# Fitting a helical minibinder to Glutaredoxin 2 from Jonesia

This site on Glutaredoxin 2 from Jonesia poses a mixed chemical problem. Aromatic side chains from a strand and nearby loops lie beside a helix bearing several arginines. A binder has to cover the rings, accommodate the polar backbone around them and face the positive charges, all with one surface.

Target sequence: MAASDALVVLYSRSTCPLCDDARATVERVCRDVGATWTEILIDDSPSLIAAFGEYVPVVEVGGVQQGFWHIDSQRLRRAVERSQPGG

Starting minibinder, 65 residues: SMSKKELKRQLRTTKRRLRKAKKKVRENPDMSEDKKDIAANKQKNFKIRIKDLKKMIKAAPDDDD

Modelled complex:
Amino acid sequence: MAASDALVVLYSRSTCPLCDDARATVERVCRDVGATWTEILIDDSPSLIAAFGEYVPVVEVGGVQQGFWHIDSQRLRRAVERSQPGG
Amino acid sequence: SMSKKELKRQLRTTKRRLRKAKKKVRENPDMSEDKKDIAANKQKNFKIRIKDLKKMIKAAPDDDD
Repeated sequence: MAASDALVVLYSRSTCPLCDDARATVERVCRDVGATWTEILIDDSPSLIAAFGEYVPVVEVGGVQQGFWHIDSQRLRRAVERSQPGG
Repeated sequence: SMSKKELKRQLRTTKRRLRKAKKKVRENPDMSEDKKDIAANKQKNFKIRIKDLKKMIKAAPDDDD
């Protein structure tokens, strides 16, 4: 399954104090609800750095940005459940 | 870690972004509940960041560039 096909995308960068907590939240929520997810490091993409560099970690669900910096697990779960088929 | 000068720049930028986010909600009264939730969370994160930046600026040493 290609990275662009995952339901949840975490945008991060290598120098990112909040990214470990965000990754842990995304991993746990997606495991709990059975959703696919991937992480995209923006470091090598000028366009992604321009879009997200000041906001990493950024989480998108189904292509819709749901949050940044501090990722709220309950909000993420609701967004994922609404975006899954049959939800 | 960031210099005091850079922290102050980030504080001004974040305050501006909070004001713009509030304005966008005010100007879009037909916003869906999902979009209202995203907007509220965005504002919350900007408010937290502003508090954190103010604390960091107060704790920063005098050796600004």

All structures and changes in binding described here are computed, and none is confirmed by measurement.

The binder starts with most of its contacts on its second helix. Its Lys42, Asn45, Phe46 and Arg49 meet the target's aromatic patch of Tyr55, Phe68 and Trp69, while its Ile38 rests against target Gln66. Binder Asp34, Asp37 and Asn41 face the target's arginine-bearing helix, and binder Lys44 pairs with target Asp72. From the first helix, Arg17 reaches target Glu54 and Tyr55.

Each candidate carries one edit to the binder and is compared with the reference, the best design up to that point. At first this is the starting design.

## The aromatic patch and the adjoining strand

With Phe46Tyr, predicted binding is reduced. The binder's phenylalanine touches target Tyr55, Phe68 and Trp69, whereas tyrosine keeps Phe68 and Trp69 but loses Tyr55. The only chemical difference is a hydroxyl at the tip of the ring, which may need room or a hydrogen-bond partner that this patch does not readily offer. Phe46 stays.

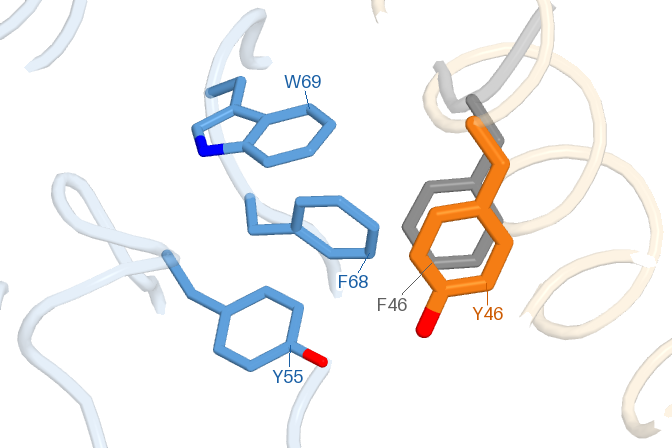
Phe46Tyr beside target Tyr55, Phe68 and Trp69, with the old side chain gray, the new one orange and target residues blue. The close-ups each come from a single predicted structure, whose polar contacts are dashed; some don't hold up in repeat predictions, and the text doesn't count them.

Ile38Val leaves predicted binding sharply reduced. Isoleucine lies against Gln66 on the target's strand, and with valine the complex can no longer be modelled reliably. Valine is similarly branched and hydrophobic but one carbon shorter, so reach may matter here. Without a dependable structure, however, the contacts cannot explain so large an effect, and the edit is dropped.

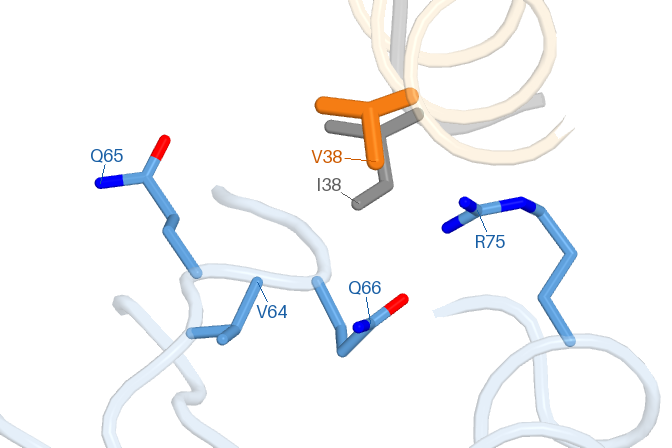
Ile38Val with target Val64, Gln65, Gln66 and Arg75.

Predicted binding is greatly reduced by Asn45Leu. The binder's asparagine both touches target Phe68 and forms a hydrogen bond to its backbone. Leucine is similar in size but has no side-chain group that can make such a bond, and the candidate's placement on the target is uncertain. The likely lesson is that a position next to an aromatic ring can still need a polar group when backbone is exposed there. The reference keeps Asn45.

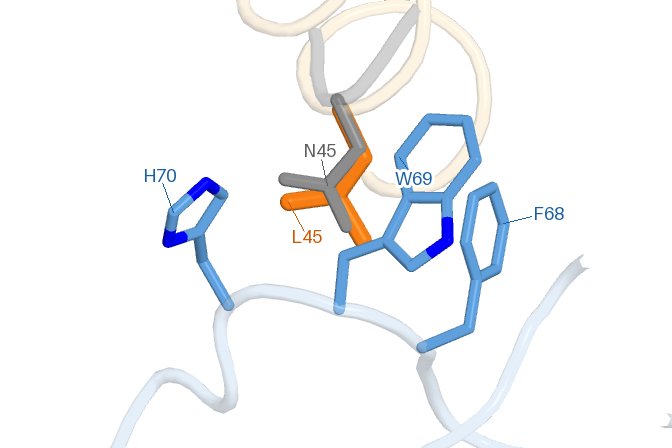
Asn45Leu laid onto the earlier design's pose, with target Phe68, Trp69 and His70.

For Phe46Met, predicted binding is strongly reduced. The original ring spans target Tyr55, Phe68 and Trp69, while the methionine candidate yields no trustworthy arrangement of the two chains. Methionine is hydrophobic, but its narrow, flexible chain is probably a poor substitute for a flat, rigid surface. It is not carried forward.

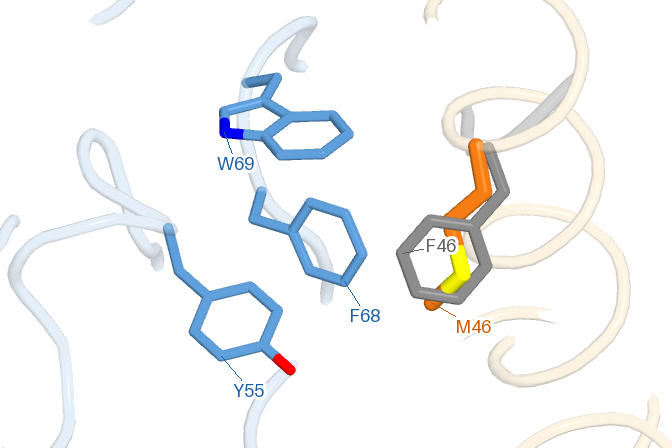
Phe46Met with target Tyr55, Phe68 and Trp69.

Phe46Trp gives much reduced predicted binding. Tryptophan keeps the aromatic character with which phenylalanine meets the same target rings, yet its complex is too uncertain to read contacts from. The larger, fused ring may not fit the available space. The starting design remains the reference.

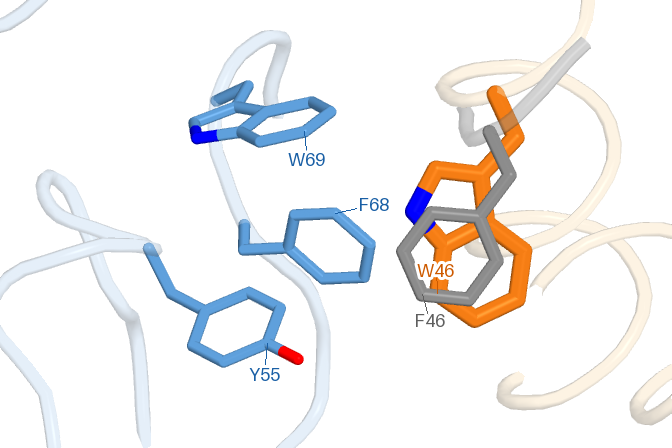
Phe46Trp with target Tyr55, Phe68 and Trp69.

## Around target Phe68 and the loop that follows

With Lys42Ala, predicted binding is improved. The binder's lysine lies against target Phe68, and alanine keeps that contact with just a methyl group, so the contacts alone do not explain the gain. Plausibly, alanine covers the ring without confining a long, flexible chain or bringing a positive charge to a hydrophobic surface. It also favors helix formation. This candidate becomes the reference.

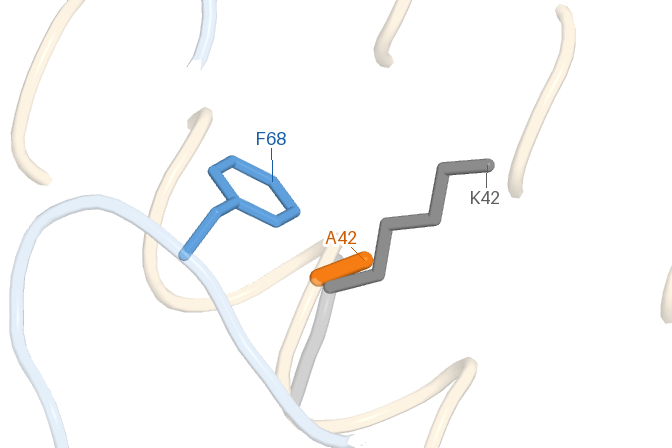
Lys42Ala with target Phe68.

Phe46Met, now in the presence of Ala42, leaves predicted binding greatly reduced. This time there is a structure to interpret: methionine touches target Phe68 but gives up the contacts that phenylalanine makes with Tyr55 and Trp69. This supports the idea that position 46 needs the breadth to bridge the patch. Phe46 is retained.

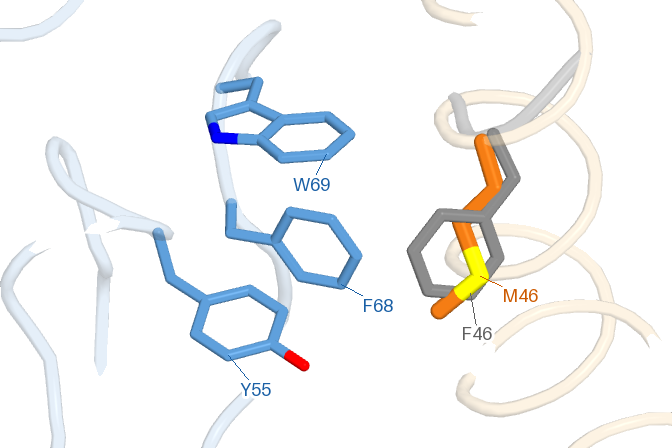
Phe46Met with target Tyr55, Phe68 and Trp69.

Predicted binding is improved by Asn45Gln. Asparagine touches target Phe68 and hydrogen-bonds to its backbone. Glutamine still touches Phe68, extends along Trp69 and His70, and makes its hydrogen bond to the backbone of His70 instead. The extra methylene appears to let the same amide group reach farther into the loop while covering more of its surface. The new reference carries Lys42Ala + Asn45Gln.

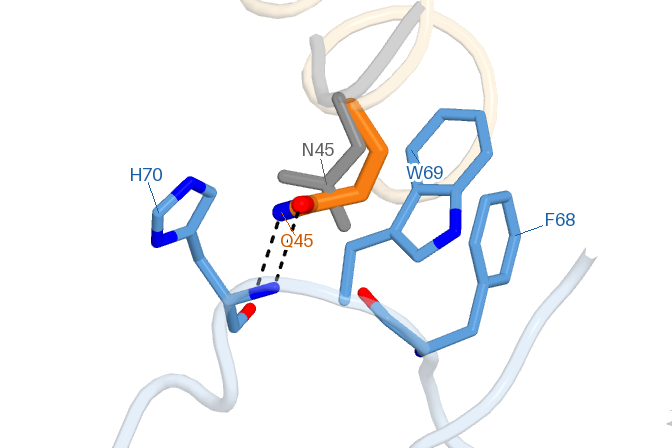
Asn45Gln with target Phe68, Trp69 and His70.

Under Gln45Ala, predicted binding is sharply reduced. The edit removes the side chain that runs along target Phe68, Trp69 and His70, together with the amide that bonds to the backbone, and no well-defined complex emerges. Alanine lacks both reach and polarity, so this candidate cannot separate the two. Taken with the leucine result, it suggests that position 45 needs a hydrogen-bonding side chain. Gln45 stays.

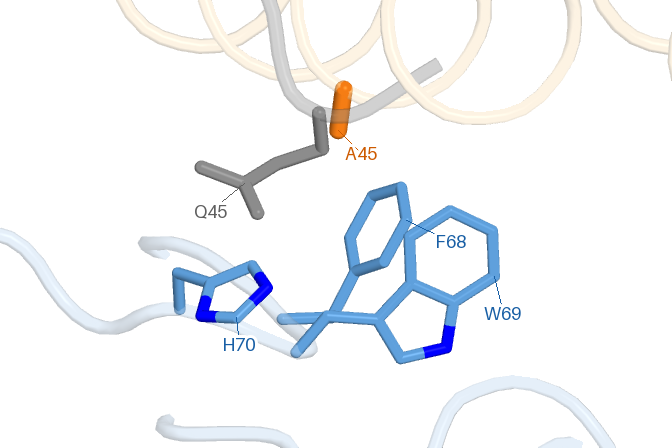
Gln45Ala with target Phe68, Trp69 and His70.

## The second helix away from the target

Lys36Leu leaves predicted binding essentially unchanged. Neither lysine nor leucine makes a persistent contact with the target from this position. Exchanging a charged side chain for a hydrophobic one presumably matters little because the new surface has no target residue to cover. The reference keeps Lys36.

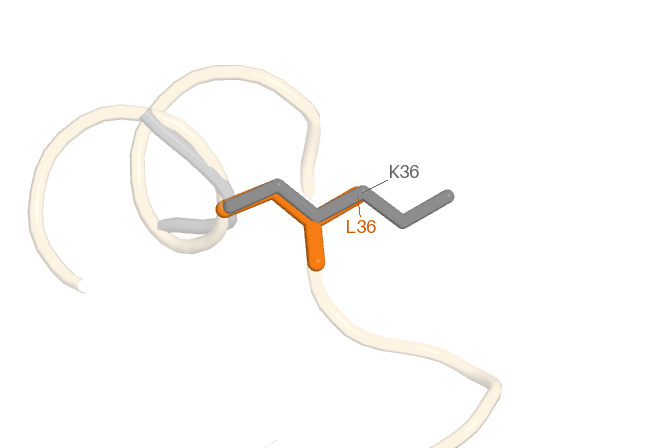
Lys36Leu, with no target residue close enough to be drawn.

With Gln43Ile, predicted binding is reduced. Neither side chain consistently touches the target, so the contacts do not account for the result. One possibility is that isoleucine, which branches close to the backbone, disturbs the helix between binder Ala42 and Gln45, both of which do meet the target. The edit is set aside.

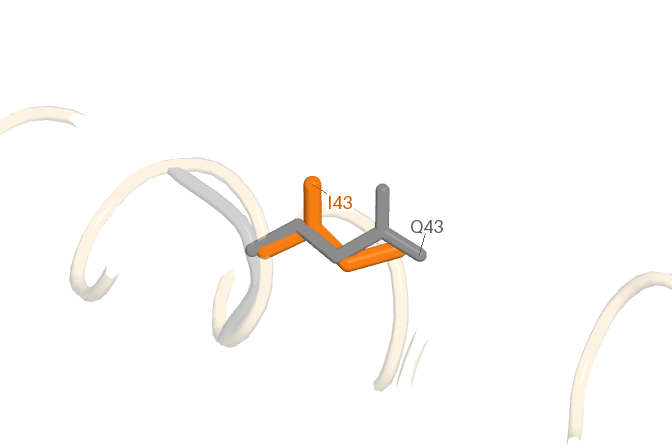
Gln43Ile, with no target residue close enough to be drawn.

## The Trp69 side, the central ring and the arginine helix

Arg49Tyr gives strongly reduced predicted binding. The binder's arginine lies against target Trp69, and so does tyrosine, leaving no lost contact to explain the drop. Arginine's flat, positively charged end can interact favorably with the face of a tryptophan ring, and its flexible chain helps it find a suitable angle. A neutral, stiffer tyrosine may reproduce neither feature. Arg49 is kept.

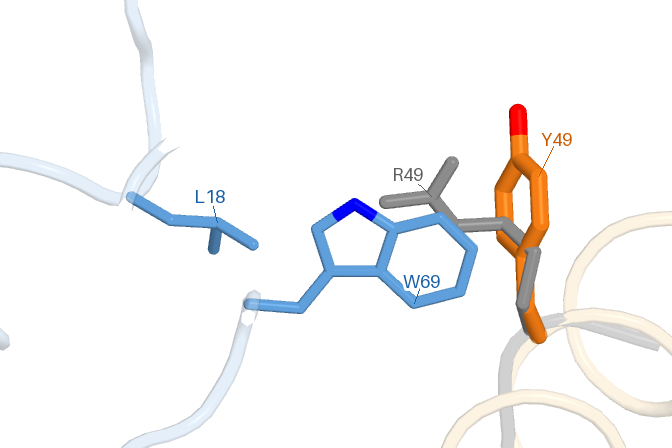
Arg49Tyr with target Leu18 and Trp69.

Predicted binding is greatly reduced with Phe46Ala. The ring that links target Tyr55, Phe68 and Trp69 is cut back to a methyl group, and the binder's position becomes uncertain. Alanine serves well at position 42, which touches only Phe68, but here it probably leaves too much of the patch uncovered. The reference stands.

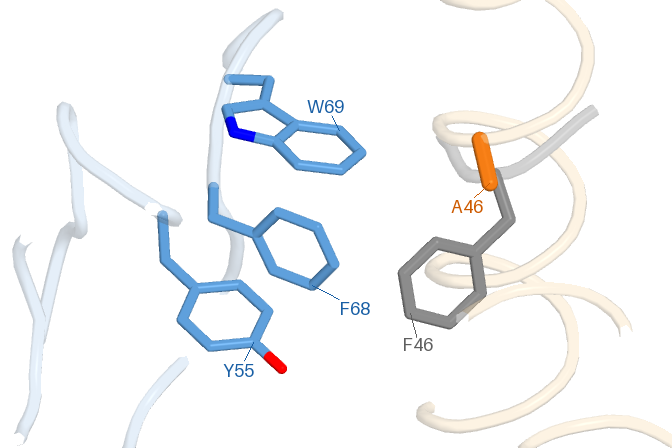
Phe46Ala with target Tyr55, Phe68 and Trp69.

For Asn41Trp, predicted binding is sharply reduced. The binder's asparagine sits against target Arg75, and the tryptophan candidate has no dependable docked structure. Tryptophan can pair well with arginine in general, but this position lies close to the target's strand and loop as well as its helix. Crowding is a reasonable guess, although the accompanying loss of a small amide may also matter. Asn41 stays.

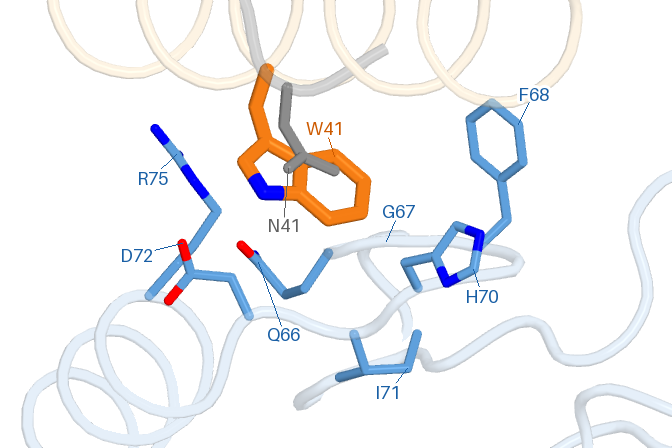
Asn41Trp with target Gln66, Gly67, Phe68, His70, Ile71, Asp72 and Arg75.

Phe46Trp, made in the reference carrying Lys42Ala + Asn45Gln, leaves predicted binding much reduced. Tryptophan keeps phenylalanine's contacts with target Phe68 and Trp69 but loses Tyr55, and binder Arg17 also stops resting against Tyr55. The larger ring therefore seems to disturb the fit beyond its own position. Tyrosine, methionine and tryptophan all lose Tyr55 in their interpretable structures, which points to the value of that contact. The edit is not kept.

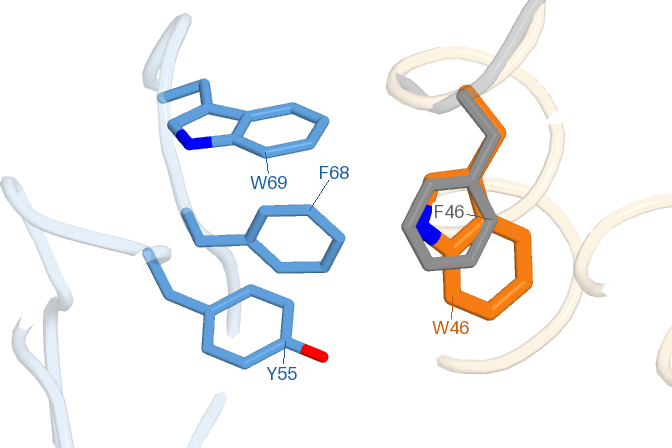
Phe46Trp with target Tyr55, Phe68 and Trp69.

With Phe46Thr, predicted binding is strongly reduced. A short, branched, polar side chain replaces the ring that meets target Tyr55, Phe68 and Trp69, and the modelling does not settle on a credible complex. Threonine is probably too small to span the patch, and it is also less suited to a helix. Phe46 remains in place.

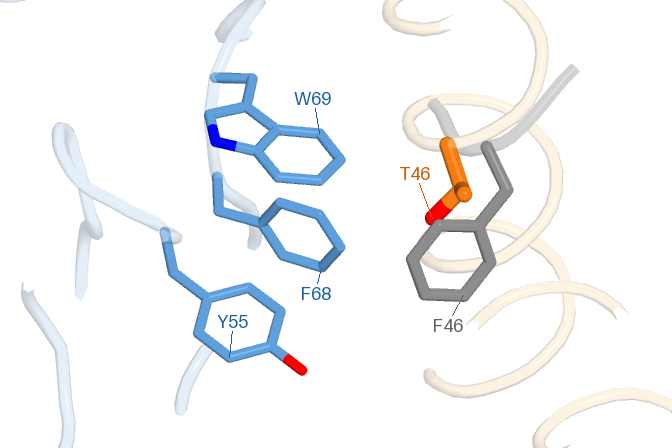
Phe46Thr with target Tyr55, Phe68 and Trp69.

Predicted binding is reduced by Asp37Glu. In the reference, the binder's aspartate forms a salt bridge with target Arg75. Glutamate keeps that bridge, lies against Arg75 and adds a bridge to Arg78, so the contacts do not explain the loss. Exposed salt bridges often contribute little because water competes for both partners, and a longer side chain costs more to hold still. Asp37 is retained.

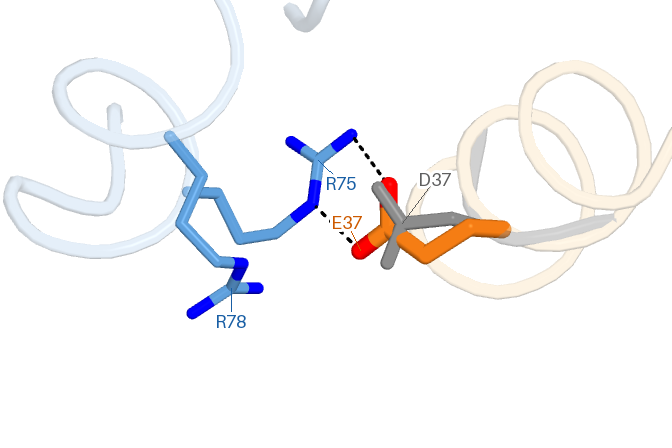
Asp37Glu with target Arg75 and Arg78.

## What the target wants from a binder

The best design overall is Lys42Ala + Asn45Gln. Its predicted binding is greatly improved over the start, and its interface is modelled with confidence. Each edit gives a predicted gain at the step where it is introduced, although Gln45 is examined only alongside Ala42.

Final sequence: SMSKKELKRQLRTTKRRLRKAKKKVRENPDMSEDKKDIAANAQKQFKIRIKDLKKMIKAAPDDDD

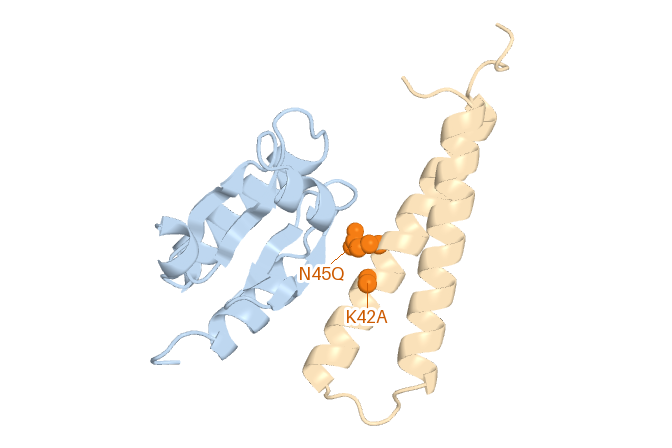
The whole final complex, with the target pale blue, the binder pale orange and the side chains that differ from the start, Ala42 and Gln45, as orange spheres.

The predictions favor a close fit to the aromatic patch, centered on phenylalanine at binder position 46, where it reaches target Tyr55, Phe68 and Trp69 together. Around it they favor a small alanine at 42 against Phe68 and arginine at 49 against Trp69. At 45 they favor glutamine, which is long enough to follow the loop and able to hydrogen-bond to the backbone of target His70.

Toward the target's strand and helix, the preferred binder residues are isoleucine at 38 against Gln66, and a compact asparagine at 41 and aspartate at 37, both meeting Arg75. Binder Asp34 pairs with target Arg82, and binder Arg17 pairs with Glu54 while touching and hydrogen-bonding to Tyr55. Neither is edited, so their contributions are untested. The starting salt bridges from binder Lys44 to target Asp72 and from binder Asp37 to target Arg78 are absent from the final model, suggesting that they are dispensable.

The predictions argue against smaller, larger or more polar replacements for Phe46, against removing the amide at 45, and against shortening Ile38. They also disfavor tryptophan at 41, tyrosine at 49, glutamate at 37 and, away from the interface, isoleucine at 43. Added hydrophobic bulk or an extra salt bridge is no guarantee of better predicted binding here. What the predictions favor is side chains sized to the target's rings, with a polar group where its backbone is exposed.